Designing a minibinder against a YkgJ family cysteine cluster protein

A glutamine on a target helix sits at the heart of this site, its amide able to both give and accept hydrogen bonds. The target is a YkgJ family cysteine cluster protein from Arcobacteraceae, possibly a single domain of it, and the binder is a 68-residue helical miniprotein. Every structure and outcome here is computed, not measured.

The target reads: MNKGKDLSVIKRYKSSENIDLGFMGVEKSIDKEENIYIESIKNNDDKFLKIKKLYDYSNVLYSQYHDKAVCQKGCAHCCKIQVDVSEIEVEYIEKNTDYKRSMTNNINTNDYCALLDLDTGLCSIYDYRPLSCRAFLTFDNPSYCEEKNSSHTVTTLIKNPKLYQMYQLLLLTTNTNQELRDIRNYFQ

The starting binder reads: QKDKKEFLKALLDLFKKMLENYMKQYKKFKKRIKKDGYYKIIVDEENDEDFRKEFLKSFEKFMKLFLQ

In silico complex, binder last:
Amino acid sequence: MNKGKDLSVIKRYKSSENIDLGFMGVEKSIDKEENIYIESIKNNDDKFLKIKKLYDYSNVLYSQYHDKAVCQKGCAHCCKIQVDVSEIEVEYIEKNTDYKRSMTNNINTNDYCALLDLDTGLCSIYDYRPLSCRAFLTFDNPSYCEEKNSSHTVTTLIKNPKLYQMYQLLLLTTNTNQELRDIRNYFQ
Amino acid sequence: QKDKKEFLKALLDLFKKMLENYMKQYKKFKKRIKKDGYYKIIVDEENDEDFRKEFLKSFEKFMKLFLQ
Repeated sequence: MNKGKDLSVIKRYKSSENIDLGFMGVEKSIDKEENIYIESIKNNDDKFLKIKKLYDYSNVLYSQYHDKAVCQKGCAHCCKIQVDVSEIEVEYIEKNTDYKRSMTNNINTNDYCALLDLDTGLCSIYDYRPLSCRAFLTFDNPSYCEEKNSSHTVTTLIKNPKLYQMYQLLLLTTNTNQELRDIRNYFQ
Repeated sequence: QKDKKEFLKALLDLFKKMLENYMKQYKKFKKRIKKDGYYKIIVDEENDEDFRKEFLKSFEKFMKLFLQ
């Protein structure tokens, strides 16, 4: 396999030495994409249009951290952790890909997400990733994403109050259950 | 007008439920992270009131946009 990732050049960040991890993403306003999404909520647009506009907002938001985050396409380490998803996000994947859900309560927590292409290390649904995947950025060695009990410098969806509020609006206006499940419960 | 007042009251009630749910989910997240050991550094210094304030600030912006 020629995955070719050389993690030896990625410097481990010491605790807060070079990164302000307060409310990353919360202190920056992206008025255009935010307004487009809020209008979609006000006008009660089609559910898939709502979620697309929320994802568009998130893409612009997190592009602001591209130079600081070590995450890149082909980095698959976070595909072994719990990723909570909503039913509407699962529906969006099903609408835009050939994947269909198959529900299970039996998850092996050592398994990669079923939507990861193990041969290439690429997410097969990259453009349709759930919001939690979009909001998860790491700023130290990305191999720590696979390690339990490892200290790790990351952002997450729940630690972004504004984005979480926008997500709640999506769930409420699409009558989607706010109790989330691991993506591995839906796809194997 | 009267319809506007009732609509605003409904939005405030919705916001209260959204905030309660957010704080509940955040507390569940903290418990999971402590139990599972992931993200240990990033969760150690959390002030719940700061998250509540940021949630309120974004809702105030939402209210302005929605009421236009």

That glutamine is the target's Gln165, met by the binder's first and third helices. Replacements are always in the binder, and target residues are marked as such. Each variant is made from the running best, initially the starting design.

Would the variant with Tyr22 to Leu, Phe51 to Tyr and Phe55 to Tyr bind less well than the running best? Yes, less well, by prediction. Tyr22 hydrogen-bonds to the backbone of target Ile158 and rests against target Pro161, and leucine does neither. Tyr51 takes up a bond to that backbone, and Tyr55 adds one to target Gln168. These new hydroxyls may not make up for the lost ring.

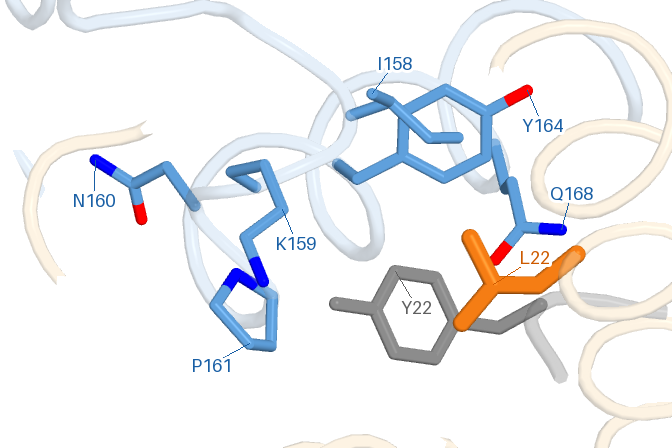
Tyr22 to Leu near target Ile158, Pro161 and Tyr164, with the old side chain gray, the new one orange and target residues blue. Here and below, any dashes link polar atoms that lie close in one sampled model; only those that persist from model to model count as bonds in the text.

If we make Phe29 to Arg, Arg32 to Ser and Tyr38 to Met, do we lose affinity? Yes, predicted affinity falls steeply, and the binder finds no reliable placement. Phe29 had covered target Ile158, Arg32 had formed a salt bridge with target Asp84, and Tyr38 had leaned on target Lys148. Giving up a hydrophobic contact and a charge pair together is plausibly too much.

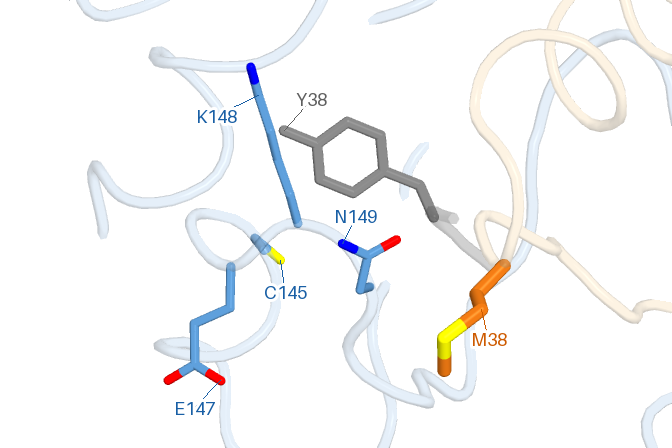
Tyr38 to Met, laid onto the earlier design's pose, near target Cys145, Glu147, Lys148 and Asn149.

Can you say whether Met18 to Phe with Asp36 to Arg is likely to hurt the interaction? Yes, the prediction is that it hurts. Met18, on the first helix, nestles among target Gln165, Gln168, Leu169 and Leu172. Phenylalanine loses the Gln165 contact, perhaps because a rigid ring fits less readily than a flexible chain. Position 36 only grazes the target before and after.

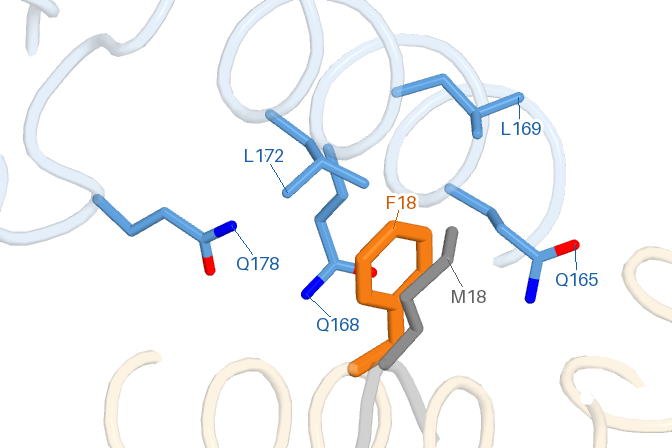
Met18 to Phe beside target Gln165, Gln168, Leu169 and Leu172.

Do Tyr39 to Lys, Val43 to Glu and Phe66 to Val help or harm binding? They are predicted to help. On the second helix, Glu43 turns a faint contact with target Lys159 into a salt bridge. That may outweigh the loss of Tyr39's contact with target Phe136 and the loosening at position 66 against target Lys42. All three replacements go forward as the running best.

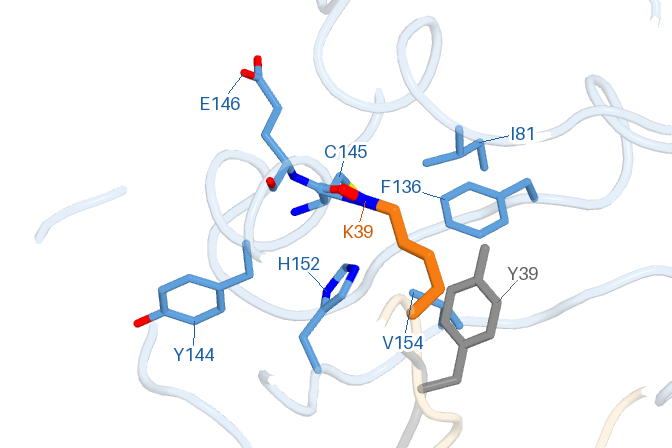
Tyr39 to Lys near target Phe136, His152 and Val154.

True or false: with Met18 to Val and Ile42 to Leu, the binder no longer binds as well as the running best. True, it is predicted to bind far less well, without a dependable pose. Ile42 has no lasting target contact in the running best, so suspicion falls on position 18. Short, branched valine probably cannot reach the target leucines as methionine does.

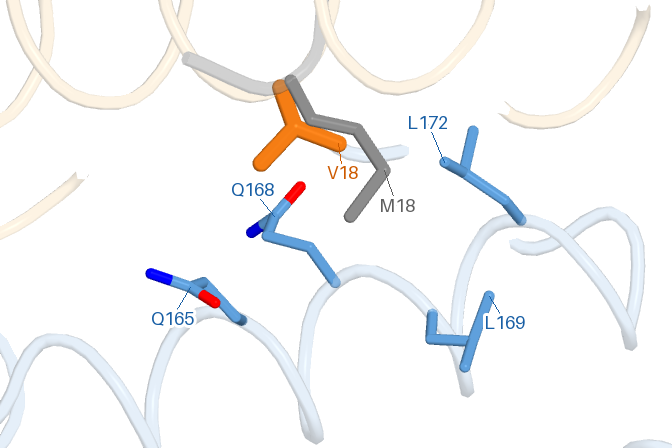
Met18 to Val beside target Gln165, Gln168, Leu169 and Leu172.

After Leu19 to Phe and Asp36 to Arg, does the binder bind more or less avidly? More avidly, the modelling suggests. Position 19 makes no stable target contact either way, while Arg36 now hydrogen-bonds to target Asn149, backbone to backbone. Elsewhere, Glu46 settles against target Phe23 and Ser58 bonds to target Gln165. The new bond at 36 uses no side chain, so the gain may reflect a shift in how the binder sits. Both replacements join the running best.

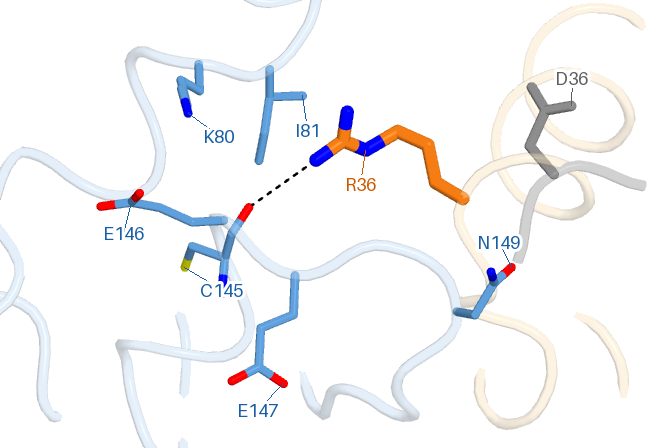
Asp36 to Arg near target Lys80, Glu147 and Asn149.

Would the variant with Met18 to Phe, Phe29 to Val and Tyr38 to Ile bind less well than the running best? Yes, far less well, by prediction. Phe18 loses touch with target Leu169. Phe29 had spanned target Thr156 and Ile158, whereas valine merely brushes Ile158. Tyr38, in a binder loop, now hydrogen-bonds to the backbone of target Cys145 in the running best, and isoleucine has no hydroxyl to offer.

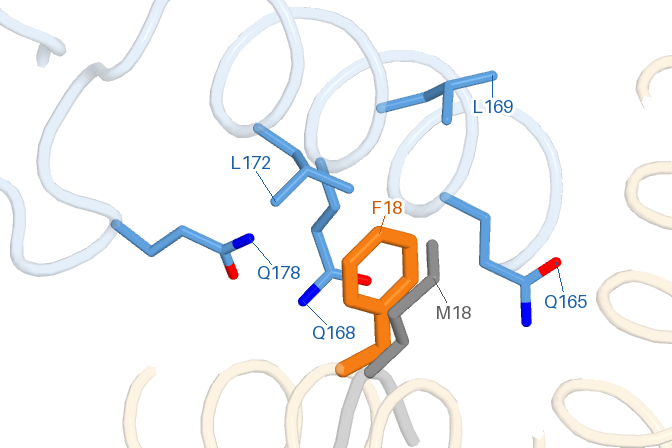
Met18 to Phe among target Gln168, Leu169 and Leu172.

If we make only Met18 to Phe and Tyr38 to Ile, do we lose affinity? Yes, predicted affinity again falls sharply, so keeping Phe29 is no rescue. Phe18 retains methionine's partners here, but the bond to target Cys145 disappears, and Glu46, Asp50 and Glu54 all leave target Phe23. The disturbance seems to spread beyond the replaced residues.

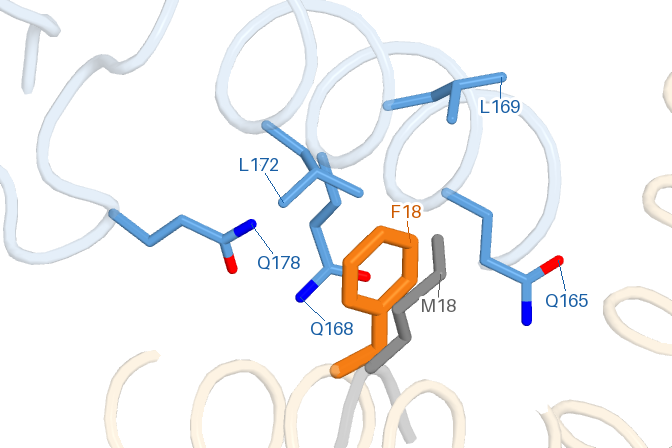
Met18 to Phe, with target Gln168, Leu169, Leu172 and Gln178 drawn.

Is Met18 to Phe with Glu45 to Asn likely to hurt the interaction? Yes, it is expected to hurt badly. Phe18 again keeps methionine's partners. Glu45, in the loop before the third helix, has no lasting target contact, and asparagine just skims target Lys159. Those contacts explain little, but the nearby acidic residues again leave target Phe23, suggesting that this stretch has moved.

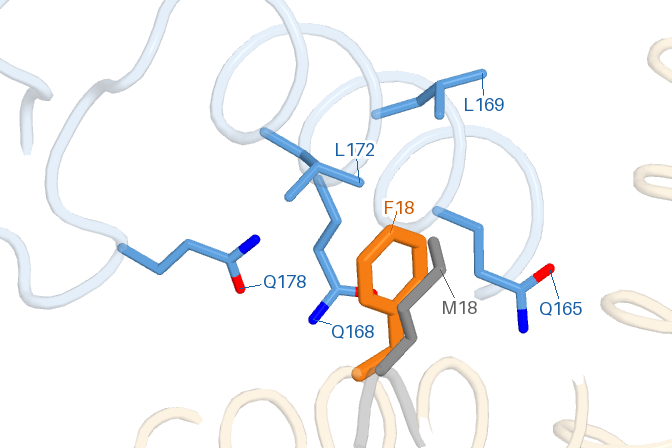
Met18 to Phe facing target Gln165, Gln168, Leu169 and Leu172.

Do Met18 to Phe and Leu65 to Lys help or harm binding? They are predicted to harm it. Leu65, on the third helix, lies against target Ile38. Lysine keeps that contact and forms salt bridges with target Asp31 and Glu34, but Lys61 loses its own bridges to them, so the pairing merely changes hands. Phe18, meanwhile, slips off target Leu169.

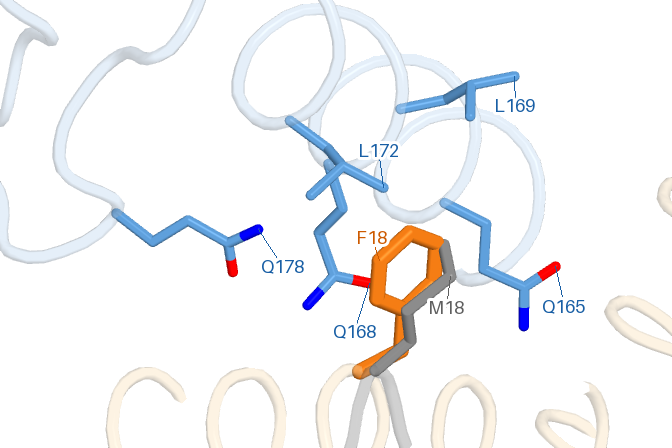
Met18 to Phe near target Gln168, Leu169 and Leu172.

True or false: with Asp44 to Val, Phe62 to Leu and Leu65 to Lys, the binder no longer binds as well as the running best. True, its predicted binding is weaker. Phe62 spreads across target Glu34, Ile38, Lys162, Gln165, Met166 and Leu169, and the smaller leucine gives up Glu34 and Lys162. Lys65 reaches the target's acidic pair but leaves its Ile38, while Val44 gains only a glancing touch on target Lys159. Thinner packing is a plausible cause.

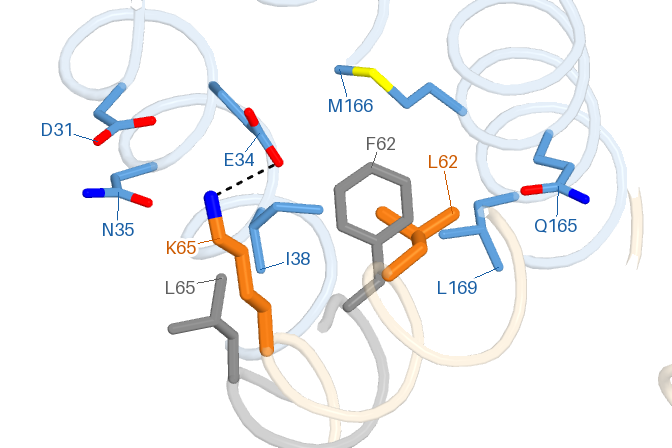
Phe62 to Leu and Leu65 to Lys near target Asp31, Glu34, Ile38, Met166 and Leu169.

After Tyr38 to Ile, Lys40 to Met and Leu65 to Lys, does the binder bind more or less avidly? Less avidly, the modelling suggests. The bond to target Cys145 is lost again, and position 40 stays at the fringe of the interface. Lys65 bridges to target Asp31 and Glu34 but also approaches the like charge of target Lys162, which may offset the attraction.

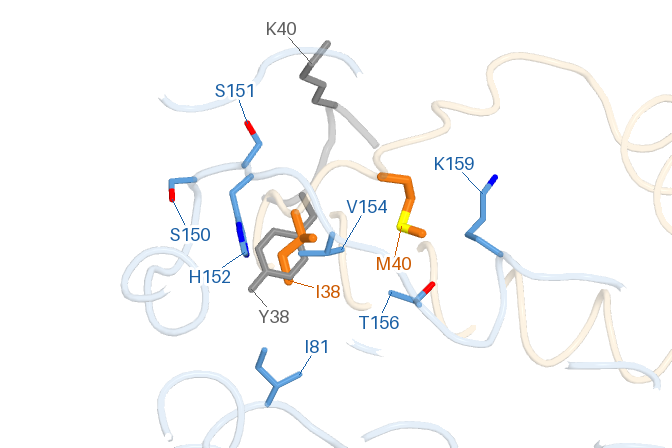
Tyr38 to Ile and Lys40 to Met near target Ser150, Ser151, Val154 and Thr156.

Would the variant with Glu45 to Asn, Glu54 to Arg and Gln68 to Asp bind less well than the running best? Yes, much less well, by prediction. Glu54 lies against target Phe23 and Pro161, and arginine keeps only the proline. Asn45 gains a hydrogen bond to target Ser15, yet Glu46 leaves target Phe23. The backbone bond between position 68 and target Lys42 survives, so the trouble more likely lies around the loop and position 54.

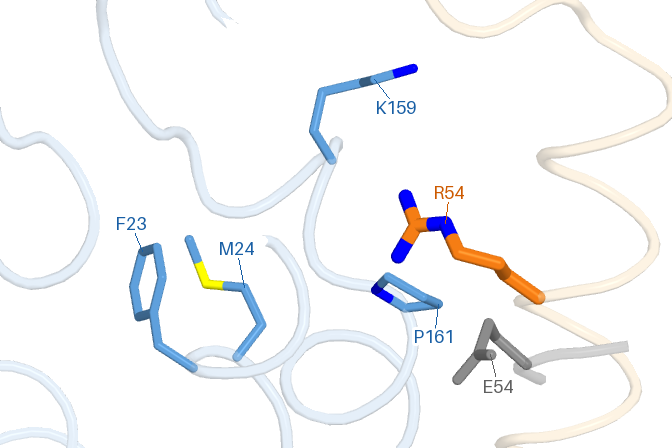
Glu54 to Arg near target Phe23, Lys159 and Pro161.

If we make Glu45 to Gly and Phe59 to Leu, do we lose affinity? Yes, predicted affinity drops a long way. The direct contacts do not explain it: Leu59 meets target Gln165 as phenylalanine did, and position 45 stays clear of the target. Elsewhere, Tyr22 leaves target Pro161 and Glu46 leaves target Phe23. A looser loop or less well filled core could be responsible.

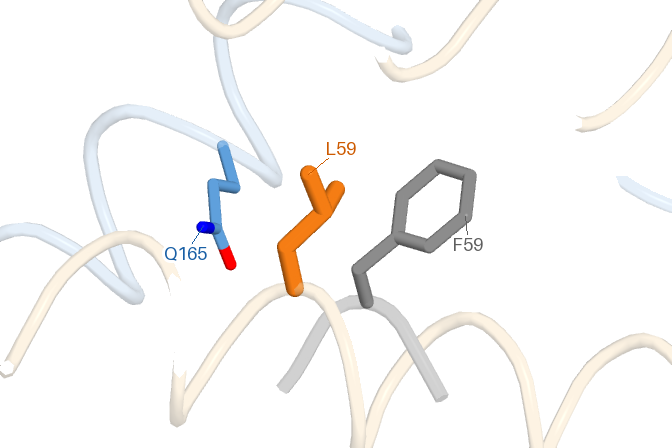
Phe59 to Leu beside target Gln165.

Are Lys34 to Tyr, Phe55 to Tyr and Leu65 to Tyr likely to hurt the interaction? Yes, they are expected to hurt considerably. Position 34 remains out of contact, while Tyr55 and Tyr65 add hydrogen bonds to target Gln168 and Glu39, respectively. However, Ser58 loses its bond to target Gln165, and Glu46 and Asp50 leave target Phe23. Making room for the tyrosines may displace the third helix.

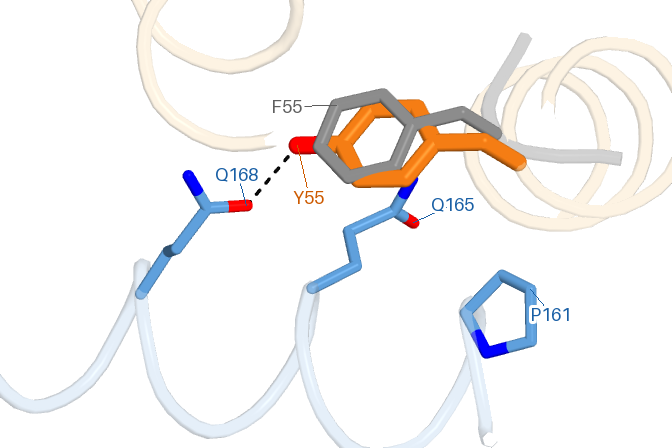
Phe55 to Tyr beside target Pro161, Gln165 and Gln168.

Do Lys34 to Arg and Met63 to Leu help or harm binding? Neither, really, as predicted binding is about the same. Position 34 keeps its charge and stays off the target, and position 63 gives up only a faint touch on target Leu169. Ser58 and Phe62 shed some contacts without apparent cost. The running best stays as it is.

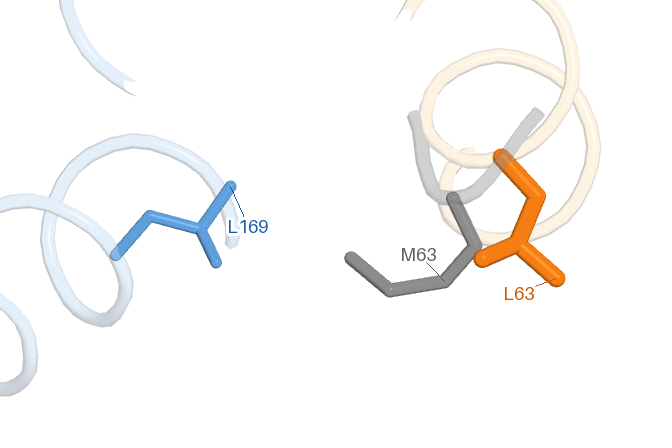
Met63 to Leu near target Leu169.

The best design overall carries Leu19 to Phe, Asp36 to Arg, Tyr39 to Lys, Val43 to Glu and Phe66 to Val. It has a confidently modelled interface and is predicted to bind far better than the starting design.

Its sequence is: QKDKKEFLKALLDLFKKMFENYMKQYKKFKKRIKKRGYKKIIEDEENDEDFRKEFLKSFEKFMKLVLQ

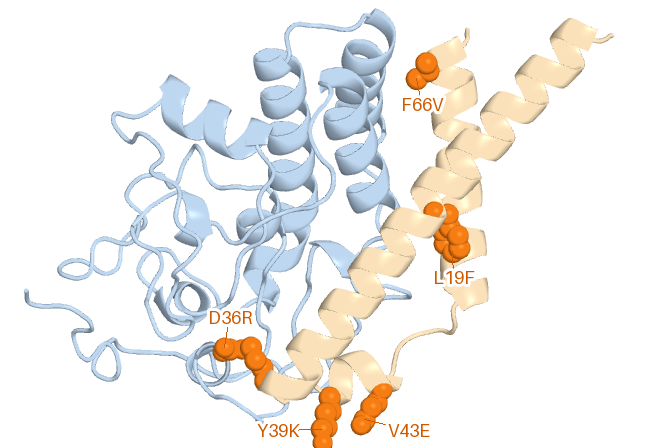
The whole final complex, with the target pale blue, the binder pale orange and side chains that differ from the start as orange spheres.

What does this target want from a binder? No replacement is tested alone, so the lessons are inferences. The predictions favor flexible, hydrophobic Met18 against target Leu169 and Leu172, aromatic Tyr22 and Phe29 around target Ile158, and Phe55, Phe59 and Phe62 around target Gln165. They favor tyrosine hydroxyls at 22 and 38 for the backbone of target Ile158 and Cys145, and leucine at 65 against target Ile38. At the edges, the best design pairs Lys28 with target Glu179, Arg32 with target Asp84, and Lys61 with target Asp31 and Glu34, while Glu46, Asp50 and Glu54 rest against target Phe23.

The predictions argue against phenylalanine or valine at 18, isoleucine at 38, tyrosine at 55, lysine at 65, and replacing Glu45, since every variant carrying one of these fares worse. Above all, they give little reason to chase an extra hydrogen bond or salt bridge when it comes with a loss of existing packing.